User: My target is glutathione peroxidase from Erythrobacter, possibly just one domain: MSDEKSNDVPPDHLSVNPRSPAFDAEVLQRGVGIRFKDRVRTDIEEYSISEGWVRVQAGKTVDRKGQPLTIKLTGPVEAWYEDLGDNPPVAKKE

The starting nanobody is: EVQLVESGGGLVQAGESLRLSCAASGSISSIAMWGWYRQPPGKQREGVAAIYEDGLITYAESVKGRFAISKANAKNTVYLQMNSLRPEDTAVYYCKVASIGYMYWGQGTQVTVSS

Here is the predicted structure of the unmutated complex.
């Protein structure tokens, strides 16, 4: 059986938008750390580890409904829970 | 890099109201979730209320109808209006902010409700 700690990782797909099917309030409340293309990021609106992308706000730009526009950036994504302290298990492709 | 400052706690009589505030400062691009949590004496910290990016709000069953969460985006501040307070609401109240990429807690503010 695998170690419980090594299995406590964020989901493959997560969005901050409550209308997204990838929204998960319990996950968001724990805090999710993200490394994208080897840099820690704090501006992520959505990610997919298996598909290798993140979405970030396009500056202050908004759509016709006044909602922030996002752009999709492709690259390797790693994620971990922020509430696990030092050296949390990391989700990544492979 | 993000600091949360809670205020508004104190000692009140049962049936009275308090309003808590939590102001976020520092480098913040967006906040996906503002939350209020509380830790009653001798108990684990528990969720009280949360407000999410598009205005979705959740409450613990024990506070529905008595507490109201709101936010002022221009001030990077979230509020918790606490009405009809009961001795069971006595706790240290914490603010939390979270998004994809970060999570920060405030230091907490004491709320004491005497009978």
């Amino acid at each position: 059986m695998s170690d419980e700690k090594s299995n406590d990782v964020p989901p493959d797909h997560l969005s901050v938008n409550p209308r997204s099917p990838a929204f998960d309030a319990e996950v968001l409340q724990r805090g999710v750390g993200i490394r994208f293309k080897d840099r820690v990021r704090t501006d992520i609106e959505e990610y997919s580890i298996s598909e290798g992308w993140v979405r970030v706000q396009a500056g202050k730009t908004v759509d016709r409904k006044g909602q922030p526009l996002t752009i999709k950036l492709t690259g390797p994504v790693e994620a971990w829970y922020e509430d696990l302290g030092d050296n949390p298990p990391v989700a990544k492709k492979e | 890099e993000v600091q949360l400052v809670e205020s508004g706690g104190g000692l009140v009589q049962a049936g009275e109201s308090l309003r808590l505030s939590c102001a976020a400062s520092g480098s913040i691009s967006s906040i996906a979730m503002w939350g209020w949590y509380r830790q009653p004496p001798g108990k684990q910290r528990e969720g009280v209320a949360a407000i999410y990016e598009d205005g979705l709000i959740t409450y613990a069953e024990s506070v529905k109808g008595r507490f109201a969460i709101s936010k002022a985006n221009a001030k990077n501040t979230v509020y918790l209006q606490m009405n009809s307070l009961r001795p069971e609401d006595t706790a240290v109240y914490y603010c939390k902010v979270a998004s994809i990429g970060y999570m920060y807690w405030g230091q907490g503010t004491q709320v004491t409700v005497s009978s």

How does it sit?

Expert: All structures and outcomes here are computed predictions, with no measurement behind them. Numbering runs sequentially along each chain, without an antibody scheme.

The binder's CDR3 lies along a target strand, with Gly101 hydrogen-bonded backbone to backbone with target Val32, and Ile100 nestled among the target's Leu14, Ser15, Val16, Ile34, Ile44 and Tyr47. Binder Met33, Tyr37, Tyr52 and Lys96 surround Gln29 on a target helix.

User: Each step modifies the incumbent, the best design so far. Take Tyr102Lys in CDR3, where the tyrosine rests against target Thr42.

Expert: Predicted affinity is lower. Lysine keeps that contact and hydrogen-bonds to Thr42's backbone, but this apparently cannot make up for the ring.

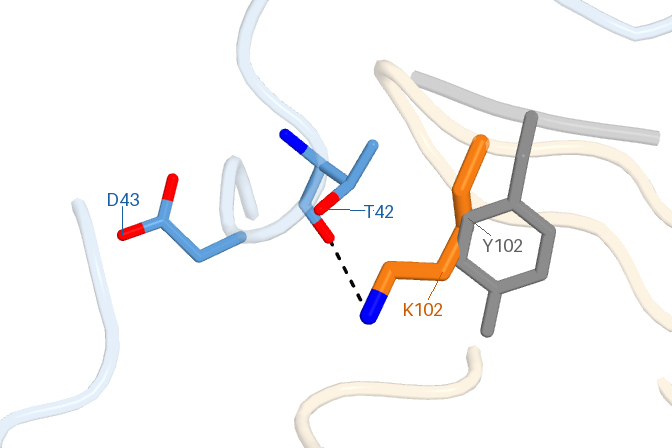
Tyr102Lys beside Thr42 and Asp43, with the old side chain gray, the new one orange and target residues blue. These views use one predicted model apiece and draw its polar contacts as dashes; the text goes by what most predictions agree on, which may be fewer bonds.

User: What about Ala32Phe/Met33Ile in CDR1? These touch target Val16 and Gln29, respectively.

Expert: The variant is predicted to bind far worse, with no reliable placement on the target. Phenylalanine may crowd a small space, but either replacement could be responsible.

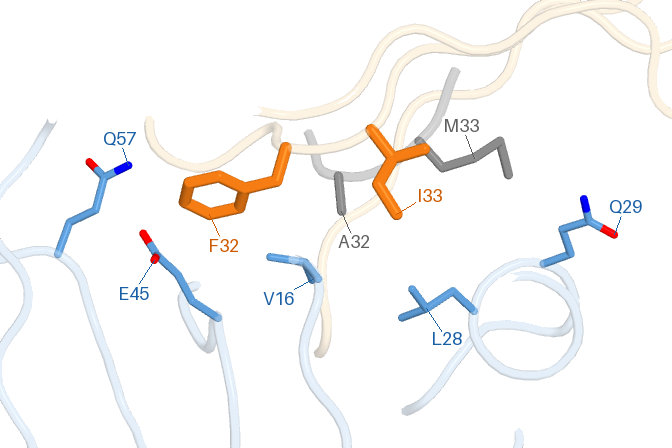
Ala32Phe/Met33Ile with target Val16, Leu28 and Gln29.

User: And Ile100Leu, at the CDR3 residue in the target's largely hydrophobic pocket?

Expert: The modelled interface deteriorates sharply, and the pose becomes uncertain. Leucine is just as greasy but branches differently, so shape probably matters here.

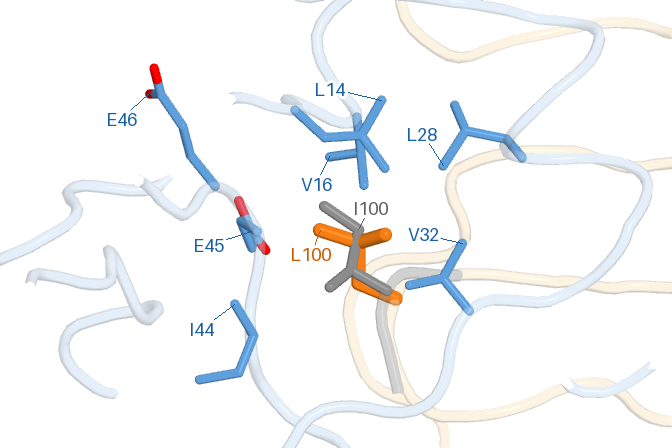
Ile100Leu with target Leu14, Val16, Leu28 and Ile44.

User: Next is Tyr52Glu/Ala98Pro. The CDR2 tyrosine contacts target Phe23 and Ala25 and hydrogen-bonds to Gln29; the CDR3 alanine grazes target Leu28.

Expert: Expect a much weaker binder, with no dependable pose. Trading a ring for a charge could spoil the packing, or proline could distort CDR3.

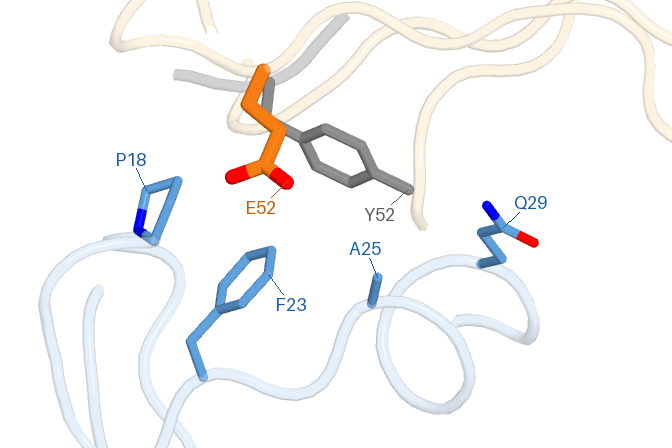
Tyr52Glu laid onto the earlier design's pose, with target Phe23, Ala25 and Gln29.

User: How about Ser30Asn/Tyr102Phe? The CDR1 serine hydrogen-bonds to target Glu45, and the tyrosine leans on target Thr42.

Expert: Predicted affinity is higher, making this the incumbent. Asn30 hydrogen-bonds to target Gln57, while Phe102 only brushes its neighbors. Binder Ser99 gains a backbone bond to target Val32, and binder Glu53 and Ala98 meet target Val16 and Gln29, respectively. Better seating may explain the gain, though neither replacement can be credited alone.

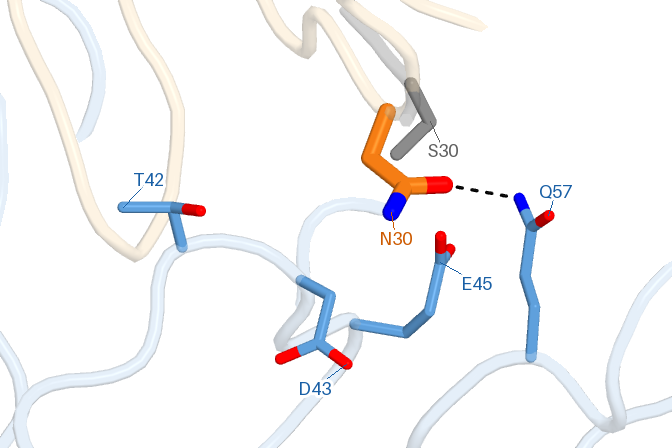
Ser30Asn with target Glu45 and Gln57.

User: Now Asp54Ile/Ala98Asn. The CDR2 aspartate touches target Pro18, and the alanine target Gln29.

Expert: This is predicted to bind much worse, and no trustworthy pose emerges. Asparagine might be too bulky beside the helix, or losing the charge might hurt.

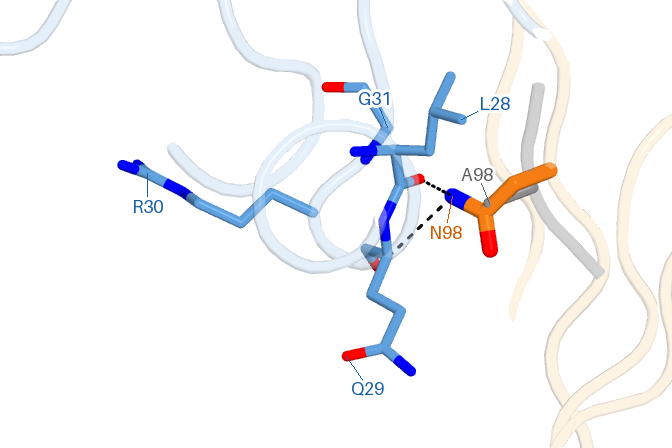
Ala98Asn with target Leu28, Gln29 and Arg30.

User: What of Asp54Glu/Gly101Ala? The aspartate sits against target Pro18, and the glycine pairs with target Val32's backbone.

Expert: Predicted affinity is far lower. Both contacts survive, Glu54 forms a salt bridge with target Arg19, and Ala101 touches target Thr42. However, binder Tyr37 and Ala98 lose their hold on target Gln29. The added methyl may shift CDR3, though its effect is not isolated.

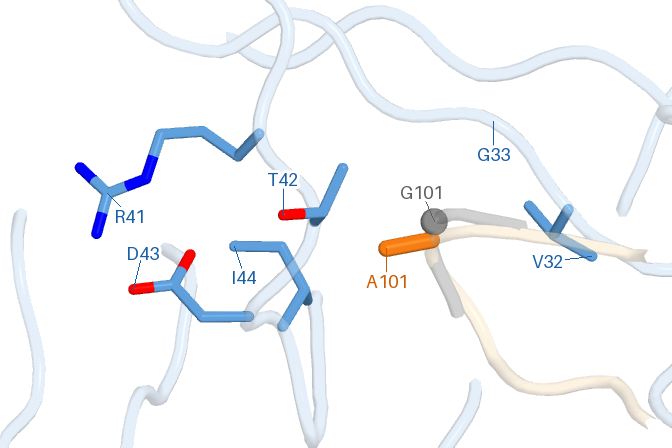
Gly101Ala with target Val32, Thr42 and Ile44.

User: And Ala50Pro/Ile100Thr? The CDR2 alanine lightly contacts target Gln29, while the isoleucine fills the pocket.

Expert: The modelled interface deteriorates badly, leaving no credible pose. Threonine is small and polar for that pocket, and proline could separately disturb the binder's fold.

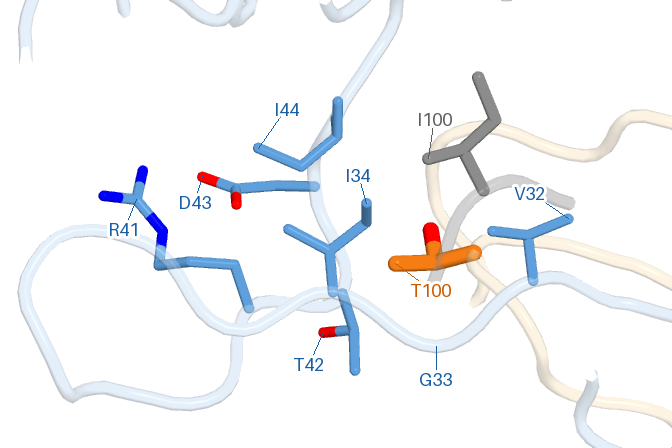
Ile100Thr laid onto the earlier design's pose, with target Val32, Ile34 and Ile44.

User: Try Met33Phe, where the methionine lies against target Gln29.

Expert: It is expected to be a stronger binder and becomes the incumbent. Phe33 keeps the contact, perhaps offering the glutamine a broader, stiffer surface. Binder Glu53 and Asp54 now reach target Phe23, and binder Asn30 settles against target Glu45. The gain comes despite binder Tyr37 and Tyr52 losing hydrogen bonds to Gln29, and Tyr52 leaving Phe23.

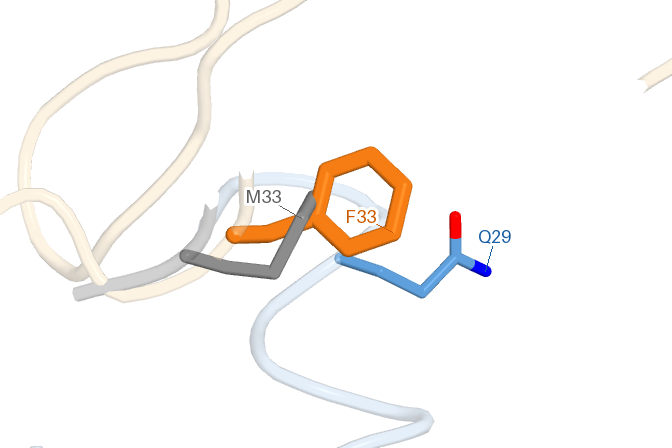
Met33Phe with target Gln29.

User: What does Phe102Lys do? The ring only skims target Gly31, Val32, Thr42 and Glu82.

Expert: Predicted affinity drops steeply. Lysine again bonds to Thr42's backbone, but binder Lys96 loses a hydrogen bond to target Gln29, and binder Met103 leaves target Arg30. The ring may help hold CDR3 in shape.

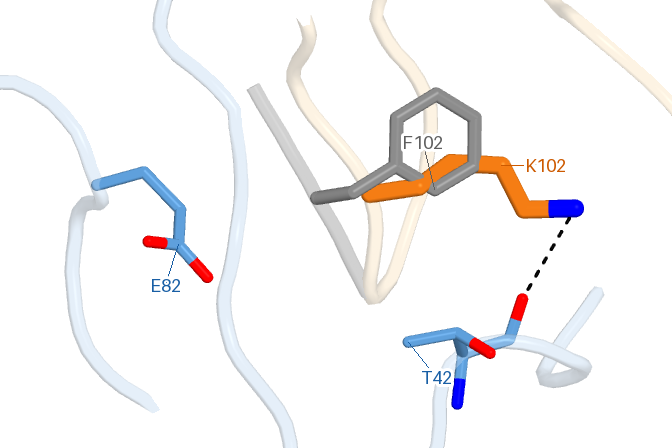
Phe102Lys with target Thr42 and Glu82.

User: Consider Gly101His/Phe102Leu, replacing the glycine paired with target Val32 and that same lightly touching ring.

Expert: A far weaker binder is expected, and its placement is unresolved. Histidine may not fit against the strand, although losing the ring could suffice.

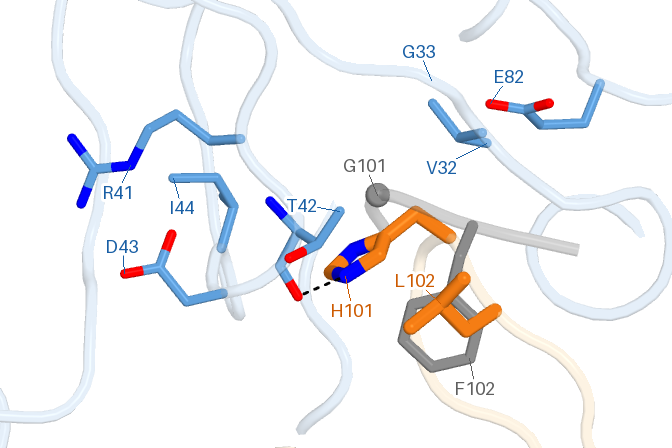
Gly101His/Phe102Leu with target Val32, Thr42 and Glu82.

User: And Phe33Val/Gly101Asp, at the contacts with target Gln29 and Val32?

Expert: It is predicted to bind far worse, without a convincing pose. Valine would cover less of Gln29, while aspartate adds bulk and charge near target Asp43. Either could contribute.

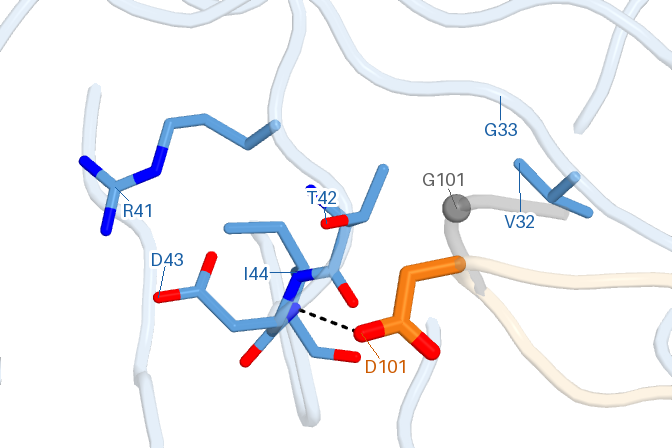
Gly101Asp with target Val32, Thr42 and Asp43.

User: What about Phe102Leu alone, at the ring skimming target Gly31, Val32, Thr42 and Glu82?

Expert: The modelled interface deteriorates greatly. Leucine keeps most of those faint contacts, but binder Lys96 loses a hydrogen bond to target Gln29, and binder Glu53 leaves target Phe23. Together with the lysine variants, this suggests a need for an aromatic ring, beyond mere hydrophobicity.

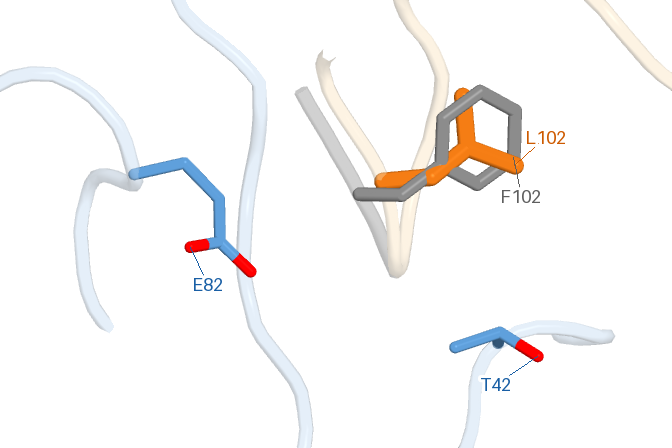
Phe102Leu with target Thr42 and Glu82.

User: Next is Asn30Lys. The asparagine touches and hydrogen-bonds to target Glu45 and Gln57.

Expert: This is predicted to bind better and takes over as incumbent. Lysine gives up those bonds and lies against target Val16, while binder Ser29 gains a hydrogen bond to target Thr42's backbone. Positive charge may suit this acidic neighborhood, although no salt bridge appears.

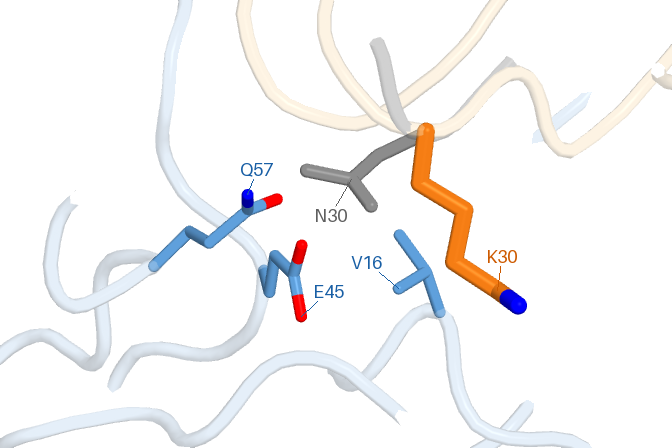
Asn30Lys with target Val16, Glu45 and Gln57.

User: How does Ser99Thr fare? This CDR3 serine pairs with target Val32 through its backbone.

Expert: Predicted affinity is much lower. The backbone bond remains, and the contacts do not explain the loss.

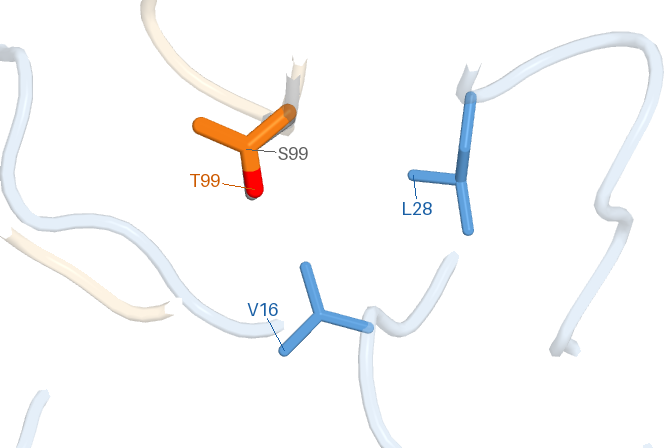
Ser99Thr with target Val16 and Leu28.

User: And Tyr52Trp/Met103Gln? The tyrosine contacts target Ala25 and Gln29; the CDR3 methionine contacts target Arg30, Glu82 and Asp83.

Expert: Expect a substantially weaker binder. Trp52 adds a hydrogen bond to Ala25's backbone, but Gln103 loses Arg30. Binder Lys96 also loses a bond to Gln29, and binder Glu53 leaves target Phe23. Either the larger ring or the polar glutamine might unsettle the fit.

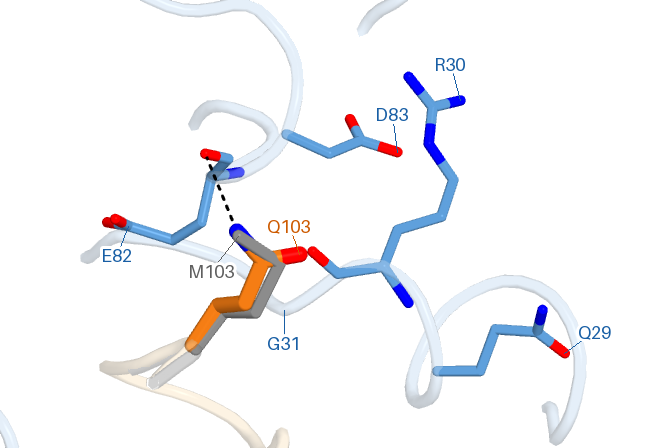
Met103Gln with target Arg30, Glu82 and Asp83.

User: What about Glu53Pro in CDR2, where the glutamate rests against target Pro18 and Phe23?

Expert: The modelled interface deteriorates severely. Proline touches target Phe23, Ala25 and Leu28 but misses Pro18, and binder Lys30 comes off target Val16. Its rigid backbone may reshape the loop.

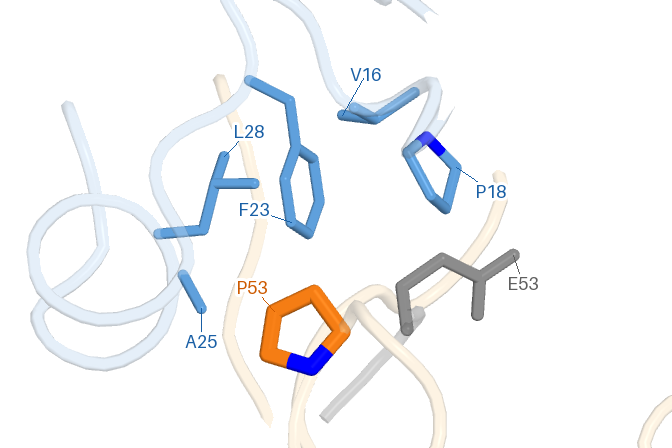
Glu53Pro with target Pro18, Phe23, Ala25 and Leu28.

User: Which design is best overall?

Expert: The incumbent carrying Ser30Lys/Met33Phe/Tyr102Phe is predicted to bind far better than the start, and its interface is confidently modelled. Its sequence is: EVQLVESGGGLVQAGESLRLSCAASGSISKIAFWGWYRQPPGKQREGVAAIYEDGLITYAESVKGRFAISKANAKNTVYLQMNSLRPEDTAVYYCKVASIGFMYWGQGTQVTVSS

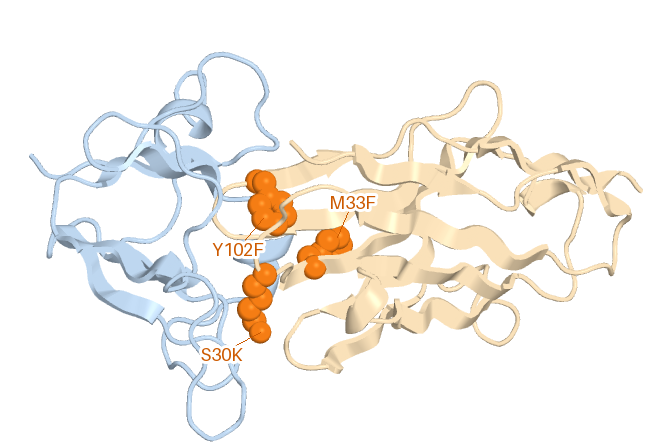
The final complex, with the target pale blue, the binder pale orange and side chains that differ from the start as orange spheres.

User: So what does this target want from a binder?

Expert: The predictions favor a closely fitted CDR3, with isoleucine at 100 in the hydrophobic pocket, and serine at 99 and glycine at 101 pairing with target Val32's backbone. Binder position 102 prefers an aromatic ring, despite its faint contacts.

Around target Gln29, they favor phenylalanine at binder position 33, alongside the retained Tyr52, Ala98 and hydrogen-bonding Lys96. Lysine suits binder position 30 near target Val16, and binder Glu53 and Met103 supply flanking contacts.

They disfavor even conservative replacements at 99 and 100, lysine or leucine at 102, and proline at 53. Larger residues at 98 and 101 look risky, though they appear only alongside other replacements. An extra hydrogen bond or salt bridge is no guarantee of higher predicted affinity when the surrounding fit suffers.